A nanobody against an Alistipes FDX-ACB domain-containing protein

The target, possibly one domain of this protein, is: MYLCFICQSEWTMYGVRDRLSAVLRRLKVKYISEPFYPASCRKFSVPKSEPSEYGVEFHIRIDPDDPRRSEVRQAAQHIADAAEEVIRLDIRM

The starting nanobody is: QVQLQESGGGLVQAGGSLRLSCAASGSISSIADMGWYRQAPGKQREFVAISRSHKLKYAGSVKGRFTISRDNAKNTVYLQMNSLEPEDTAVYYCNVYDNYDRYWGQGTQVTVSA

Modelled complex:
């Protein structure tokens, strides 16, 4: 499972990173999170960023039939919707 | 392929209003994100507003003054700009995200005089 928050500021980007990380740790789900800046080229299907965009990409290890997949997706969506400076959330299941 | 056609830019005095339009040609998903970015002289292109399904997001500097809206039947996004300030002077770009691809318009100039 891959997801990316695209944010208006570095501060908001680290904030949403920390919030989703806390959810993943509470659910005991293995993951890697990587901040990326506008100049970074990522090979994932995440849309290309603009110079003024701040992104964090999550690589989440969770099986397709694991009931925690839906909970992670919903938590990420709620974090993105609540954070005023989150422009976009991309999720690849 | 998606092609974007922007219109509605121009010269306006401070306190005035403009309405930008961006029509997308070709097939666009109903879940595509459509939005606006702007670039002032000597600055990086920056986020203004985006519409995704039912969620609208604004840059803090335009919140309360600008309103994004969308007509899915026409594949068109609008930006109503009220209470314009000289600092809003920029080239305004339409932006679409669809199926992990990003598309840009050619830009429309907005100039706000004091």
């Amino acid at each position: 499972m891959y997801l990316c928050f695209i944010c208006q500021s570095e501060w908001t980007m680290y904030g949403v990173r920390d919030r989703l990380s806390a959810v993943l740790r509470r659910l005991k789900v293995k993951y890697i999170s990587e901040p990326f800046y506008p100049a970074s080229c990522r090979k994932f299907s995440v849309p290309k960023s603009e110079p003024s965009e701040y992104g964090v990409e999550f690589h989440i290890r969770i099986d397709p039939d694991d009931p925690r997949r839906s909970e992670v997706r919903q938590a990420a969506q709620h974090i993105a919707d609540a954070a005023e400076e989150v422009i976009r959330l991309d999720i690849r299941m | 392929q998606v092609q974007l056609q922007e219109s509605g830019g121009g010269l306006v005095q401070a306190g005035g209003s403009l309405r930008l339009s961006c029509a997308a040609s070709g097939s666009i998903s109903s879940i595509a994100d459509m939005g606006w970015y702007r670039q002032a002289p000597g600055k990086q292109r920056e986020f203004v507003a985006i519409s995704r399904s039912h969620k609208l997001k604004y840059a803090g500097s335009v919140k309360g003054r600008f309103t994004i809206s969308r007509d899915n039947a026409k594949n068109t996004v609008y930006l109503q700009m009220n209470s314009l300030e000289p600092e809003d002077t920029a080239v305004y770009y339409c932006n679409v995200y669809d199926n992990y691809d990003r598309y840009w318009g050619q830009g429309t100039q907005v100039t706000v005089s004091a």

The site spans a target loop from Lys48 to Glu53, a helix carrying Asp81 and a strand carrying Ile87 and Arg88, with Gln8 nearby. Numbering runs sequentially along each chain rather than following an antibody scheme, and every change is made in the binder. All structures and binding effects here are a model's informed guesses, not measurements.

1. Would we regret ordering Tyr58Val/Tyr100Arg/Arg102Asp? In CDR2, Tyr58 hydrogen-bonds through its backbone to the target's Gln8. In CDR3, Tyr100 grazes the target around Arg92, while Arg102 bonds to the target's Lys48 backbone and forms a salt bridge with Glu53. Probably: predicted binding is far worse, and the model cannot place the variant reliably. Putting an acid beside an acidic loop is one plausible cause.

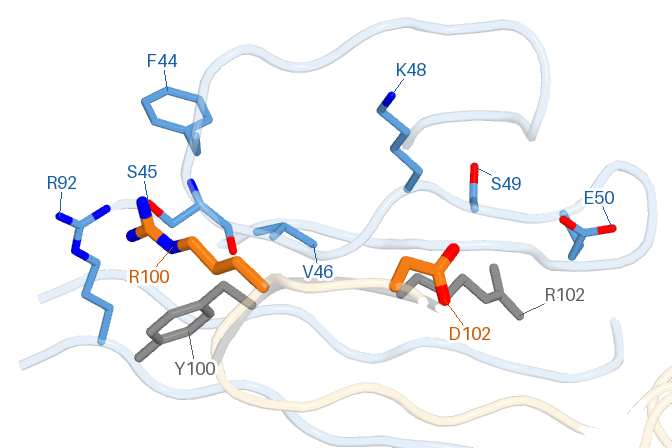
Arg102Asp and Tyr100Arg, overlaid on the earlier pose near target Lys48, Glu50 and Arg92, with old side chains gray, new ones orange and target residues blue. Dashes in these pictures mark polar contacts in a single prediction; the discussion ignores those that don't recur across predictions.

2. What does Tyr97Asp/Asp101Gly mean for binding? In CDR3, Tyr97 hydrogen-bonds to the target's Glu53 and rests against Arg88, while Asp101 has no lasting contact. Expect much reduced binding, with no dependable pose. In this setting, losing the tyrosine's contacts seems the likelier cause.

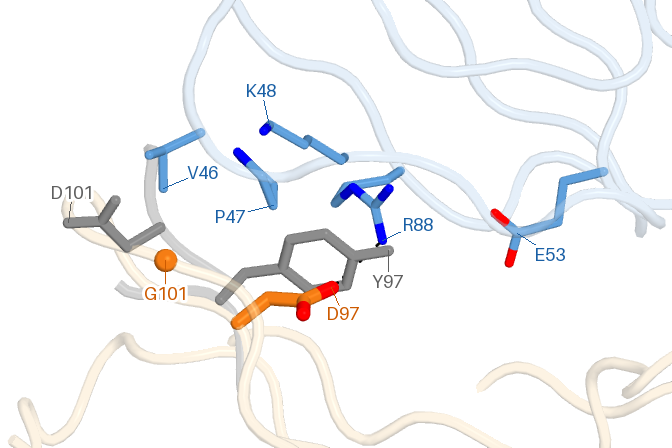
Tyr97Asp and Asp101Gly with target Pro47, Glu53 and Arg88.

3. Does Asp33Ser/Arg52Thr leave affinity intact? Asp33 in CDR1 forms a salt bridge with the target's Arg88, and Arg52 in CDR2 bonds to the backbone of the target's Leu89. No, predicted affinity drops, and the docking becomes uncertain. Both links to the strand are at stake, and we cannot separate their effects.

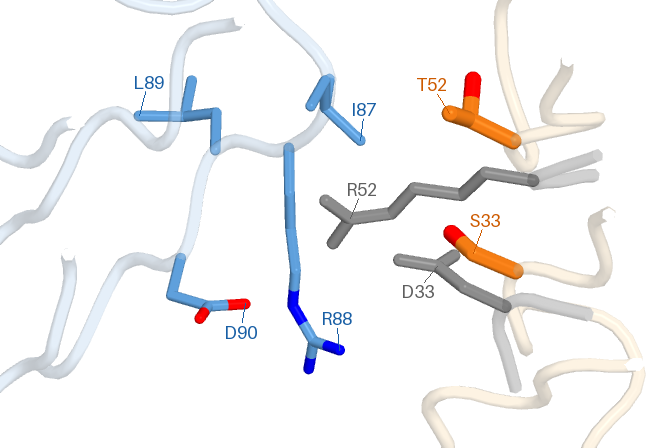
Arg52Thr and Asp33Ser beside target Ile87 to Asp90.

4. Does Asp33Trp/Lys55Arg/Tyr100Leu weaken or strengthen binding? Asp33 pairs with the target's Arg88, Lys55 in CDR2 lies against the target's Asp81, and Tyr100 makes only glancing contact. It weakens modelled binding sharply, and no convincing complex emerges. Tryptophan may be too bulky beside Arg88, though the other changes could contribute.

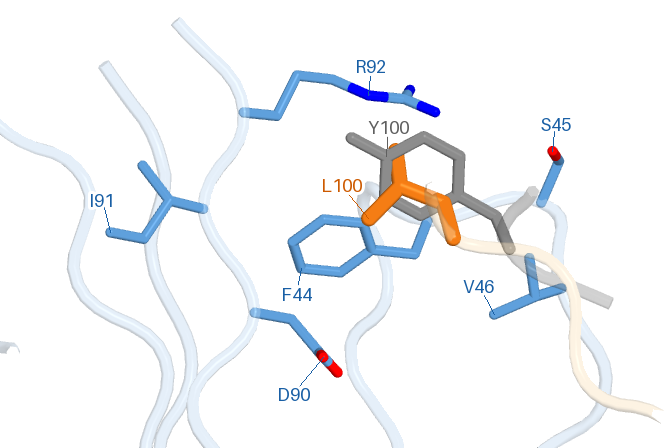
Tyr100Leu near target Ser45, Ile91 and Arg92.

5. Should we expect Tyr100Gly/Asp101Gly to boost binding? Tyr100 brushes the target's Ser45, Pro47, Ile91 and Arg92, and Asp101 holds nothing steadily. No, expect about the same binding. Gly100 skims the target's Ser45 to Pro47, and Gly101 stays unengaged. Both side chains seem dispensable here, which points to Tyr97Asp as the trouble in round 2. The starting design remains the running best.

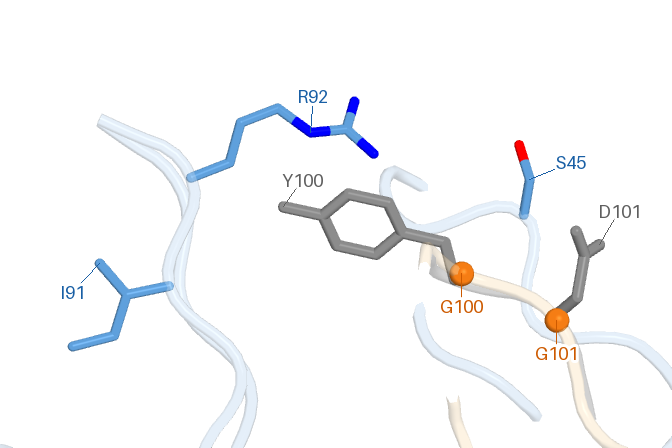
Tyr100Gly and Asp101Gly with target Ser45, Ile91 and Arg92.

6. Is Asp33Asn/Tyr97Phe/Tyr100Trp an order we would regret? Asp33 and Tyr97 both meet the target's Arg88, Tyr97 also bonds to Glu53, and Tyr100 sits at the fringe. Probably, since computed binding falls steeply and the pose is unresolved. Removing a charge and a hydroxyl together may cost too much polar contact, or the tryptophan may not fit.

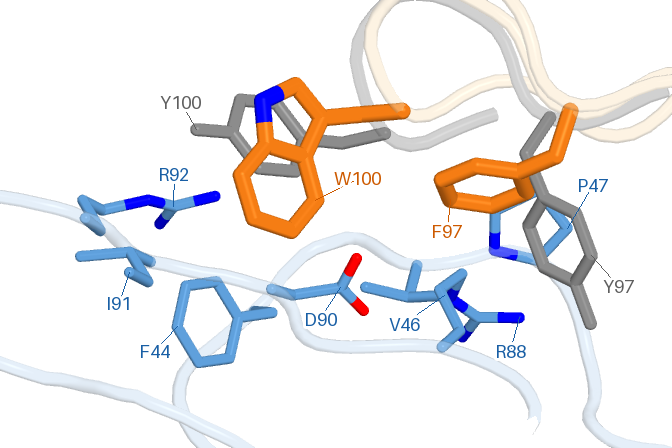
Tyr100Trp and Tyr97Phe near target Pro47, Arg88 and Arg92.

7. How would we sum up the effect of Ile50Thr/Arg52Asn? In CDR2, Ile50 leans on the target's Ile87, and Arg52 bonds to the target's Leu89 backbone. Predicted binding is greatly enhanced, and this becomes the running best, with both changes carried forward. Thr50 keeps the Ile87 contact, while Asn52 only brushes that residue. The binder's Tyr97 now touches and hydrogen-bonds to the target's Asp90, although the binder's Lys63 loses its close packing with Glu84. Smaller polar side chains may let the binder settle better against the strand, but neither change can be credited alone.

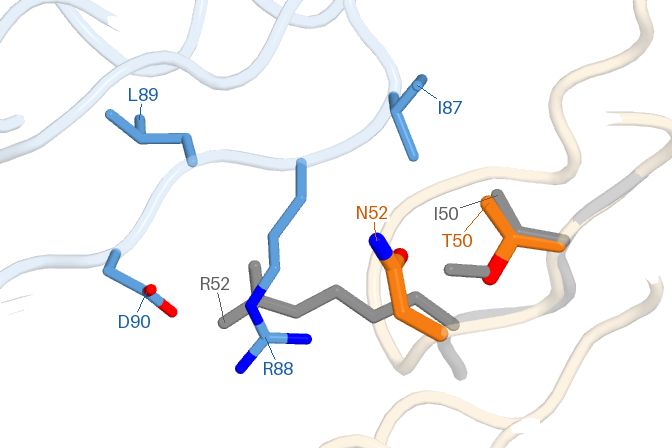
Arg52Asn and Ile50Thr beside target Ile87 to Asp90.

8. Does affinity survive Asn52Tyr/Tyr58Asp/Arg102Val? Asn52 lightly meets the target's Ile87, Tyr58 bonds to Gln8, and Arg102 now forms salt bridges with the target's Glu50 and Glu53. No, predicted affinity collapses, and the binder has no assured position. Valine cannot pair with those glutamates, and a ring at 52 may crowd the strand.

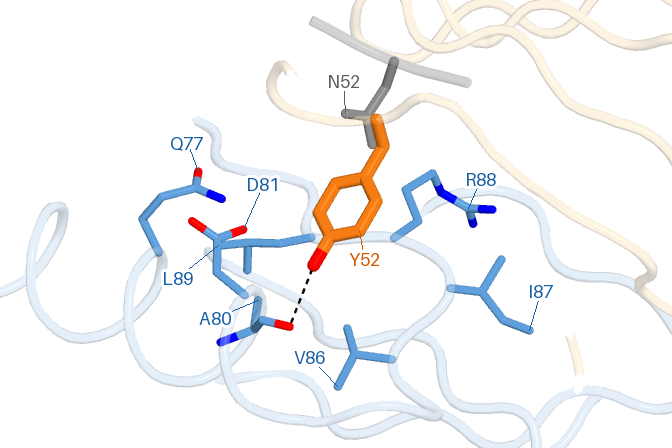
Asn52Tyr near target Asp81, Ile87 and Leu89.

9. Does Asp33Gly/His54Phe/Tyr97Phe loosen or tighten the grip? Asp33 rests on the target's Arg88, and His54 in CDR2 hydrogen-bonds to the target's Gln77. Tyr97 lies among the target's Val46, Pro47, Arg88 and Asp90, bonding to the last. It loosens the modelled grip greatly, leaving no trustworthy pose. Neither phenylalanine can make its predecessor's side-chain hydrogen bond, which may explain part of the loss.

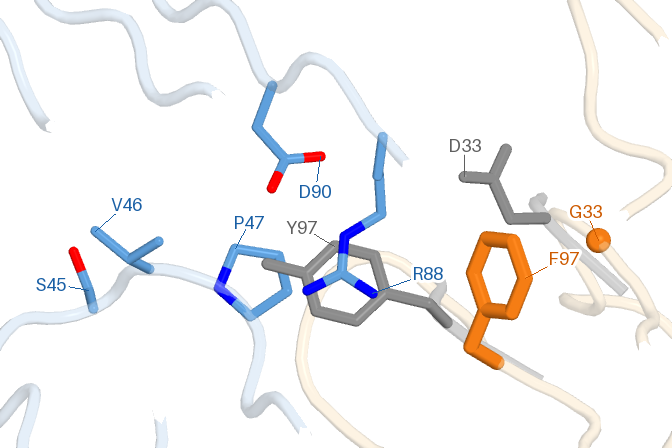
Tyr97Phe and Asp33Gly with target Pro47, Arg88 and Asp90.

10. Is a boost likely from Asn52Leu/Asp101Arg/Arg102Glu? Asn52 and Asp101 just reach the target's Ile87 and Pro47, respectively, while Arg102 pairs with Glu50 and Glu53. No, expect a steep decline, without a settled complex. Glu102 would face two like charges, and an arginine one position earlier apparently does not make up for it.

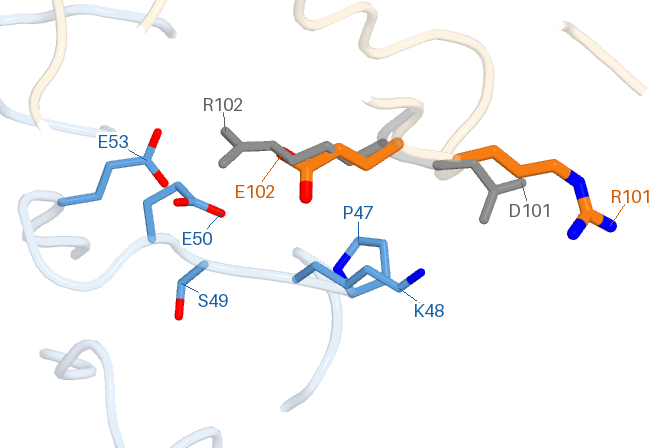
Arg102Glu and Asp101Arg, overlaid on the earlier pose beside target Pro47, Glu50 and Glu53.

11. Would we be sorry to order Lys55Arg/Tyr58Ser/Tyr97Asp? Lys55 contacts the target's Asp81, Tyr58 bonds to Gln8, and Tyr97 spans the target from Val46 to Asp90. Probably: binding is predicted to be far worse, and the placement is unreliable. Two aromatic rings go at once, but we cannot tell which change matters most.

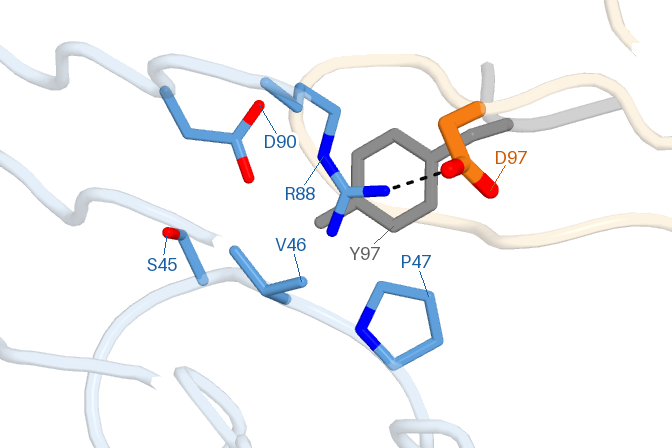
Tyr97Asp near target Val46, Arg88 and Asp90.

12. What follows for binding from Leu56Pro/Tyr97Asp? Leu56 in CDR2 has no regular target contact, whereas Tyr97 touches the target's Val46, Pro47, Arg88 and Asp90. Predicted binding is reduced. Pro56 makes no steady contact either, and Asp97 forms a salt bridge with Arg88 but gives up the tyrosine's other partners. That trade may be poor in this setting, or proline may strain CDR2.

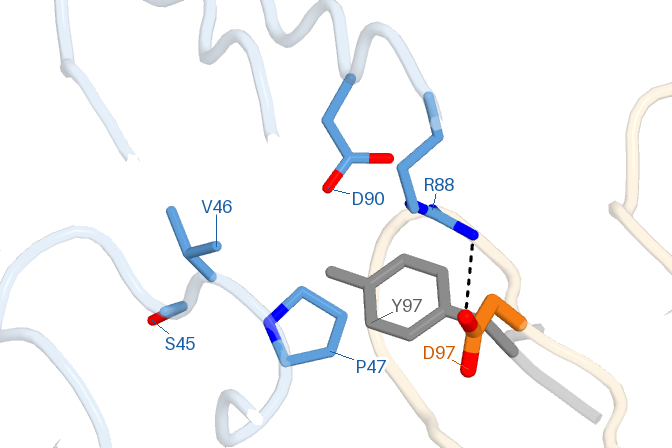
Tyr97Asp with target Pro47, Arg88 and Asp90.

13. Is affinity preserved with Asp33Ser/His54Val/Tyr100Arg? Asp33 lies against the target's Arg88, His54 bonds to Gln77, and Tyr100 now rests on the target's Arg92. No, computed affinity plunges, and the model finds no firm arrangement. Valine forfeits the histidine's hydrogen bond, and Arg100 would bring positive charge close to Arg92, so either could be responsible.

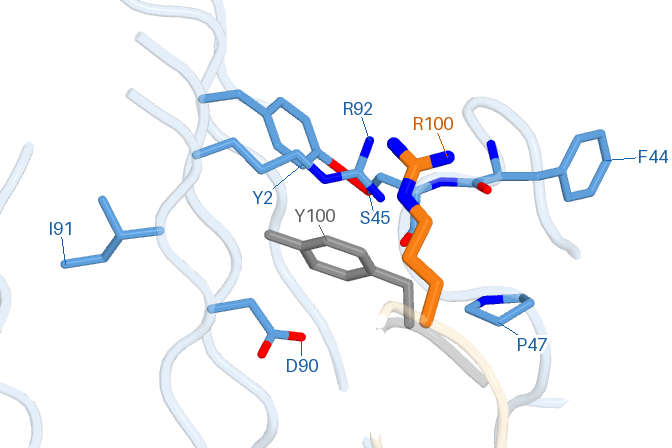
Tyr100Arg, overlaid on the earlier pose near target Asp90, Ile91 and Arg92.

14. Is binding weaker or stronger with Lys55Met/Tyr100Phe/Asp101Arg? Lys55 meets the target's Asp81, Tyr100 meets Arg92, and Asp101 grazes Pro47. Much weaker, the model predicts, and the pose is in doubt. Methionine removes a positive charge beside the target's Asp81, while Arg101 adds one to CDR3, not far from the target's arginines. Either shift might be unfavorable.

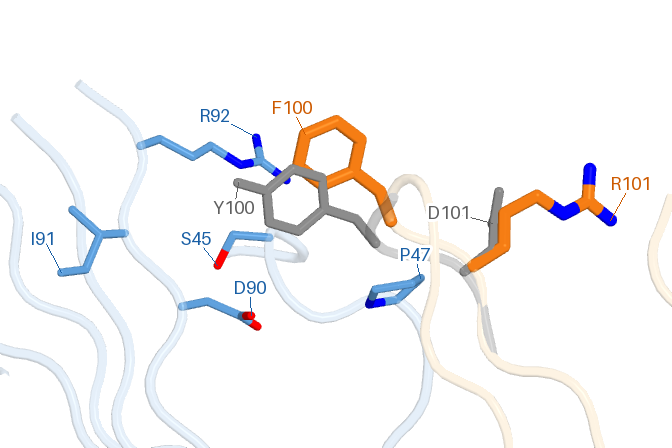
Tyr100Phe and Asp101Arg, overlaid on the earlier pose near target Pro47, Asp90 and Arg92.

15. Can we look for a gain from Asn52Leu/Tyr100Pro? Asn52 skims the target's Ile87, and Tyr100 leans on the target's Arg92. No, expect a large decline, with no credible docking. Proline may restrict the turn in CDR3, and leucine may suit position 52 less well than a polar amide. The old contacts are too modest to explain the result.

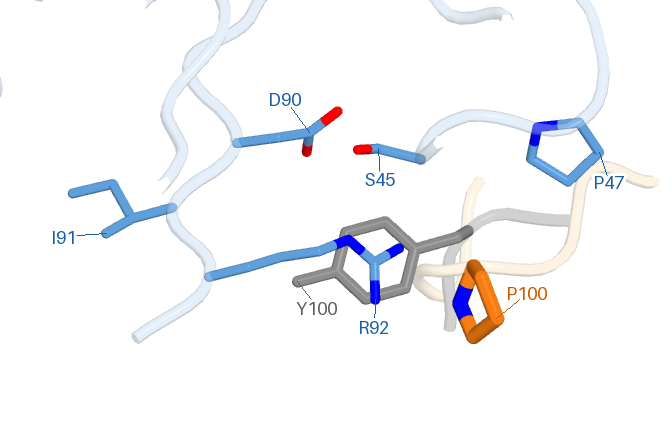
Tyr100Pro near target Pro47, Ile91 and Arg92.

16. Would ordering Tyr58Arg/Arg102Pro bring regret? Tyr58 makes its backbone bond to the target's Gln8, and Arg102 bridges to the target's Glu50 and Glu53. Probably, because predicted binding gets worse. Arg58 hardly reaches Gln8, and Pro102 rests on the target's Lys48 without either salt bridge. The binder's Lys55 also leaves Asp81, and its Tyr97 leaves Asp90, suggesting that the disturbance spreads across the interface.

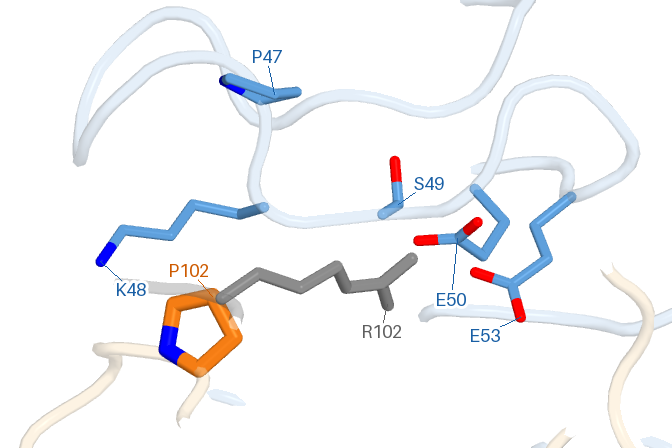
Arg102Pro beside target Lys48, Glu50 and Glu53.

17. What is the consequence of Asp33Asn/Tyr97Asp/Tyr100Gly? Asp33 rests on the target's Arg88, Tyr97 contacts Val46, Pro47, Arg88 and Asp90, and Tyr100 lies against Arg92. Predicted binding is enhanced, and all three changes enter the running best. Asn33 keeps the Arg88 contact, Asp97 lies against that arginine and forms a salt bridge with it, and Gly100 only grazes Arg92. The acid serving Arg88 has in effect moved from CDR1 to CDR3. Tyr97Asp fared poorly in rounds 2, 11 and 12, each time with Asp33 present, so one acid here may be better than two. Glycine may also help the loop adjust, and no variant separates these ideas.

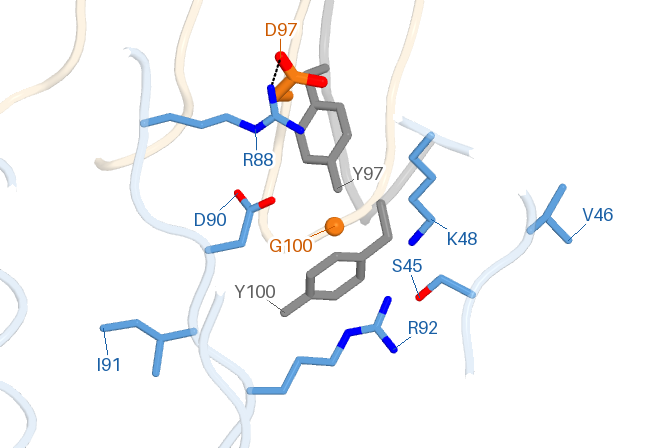
Tyr97Asp and Tyr100Gly with target Val46, Arg88 and Arg92.

The best design overall comes from round 17 and carries Asp33Asn/Ile50Thr/Arg52Asn/Tyr97Asp/Tyr100Gly. It is predicted to bind far better than the start, though confidence in its interface is only moderate.

Its sequence is: QVQLQESGGGLVQAGGSLRLSCAASGSISSIANMGWYRQAPGKQREFVATSNSHKLKYAGSVKGRFTISRDNAKNTVYLQMNSLEPEDTAVYYCNVDDNGDRYWGQGTQVTVSA

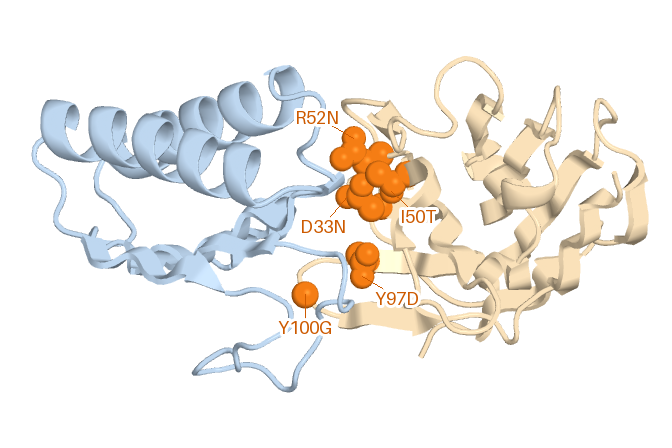
The whole final complex, with the target pale blue, the binder pale orange and side chains that differ from the start as orange spheres.

So what does this target want? At its acidic loop, the predictions favor arginine at binder position 102, paired with Glu53. Every variant replacing it fares worse, though always alongside other changes. The binder's framework supports this region, with Arg45 bridging to Glu50, Tyr37 bonding to Glu53, Gln44 against Pro51 and Trp104 against Glu50. These framework residues are never varied, so their importance is inferred from contacts alone.

Along the target's strand, the predictions favor small polar residues, Thr50 and Asn52, near Ile87, which the binder's Phe47 also covers. For the target's Arg88 they favor one acid, best supplied as Asp97 together with neutral Asn33 and Gly100. Around the helix and adjoining loop, they favor keeping the binder's His54 against Gln77, Lys55 against Asp81, Lys57 bonded to the backbone and Lys63 paired with Glu84, along with Tyr58 at the target's Gln8.

The predictions argue against acidic or uncharged residues at 102, large hydrophobic ones at 52, arginine at 100 or 101, and proline at the CDR positions tried. Since every round combines changes, these are judgments on combinations, and a residue such as Asp97 is favored only in the right company.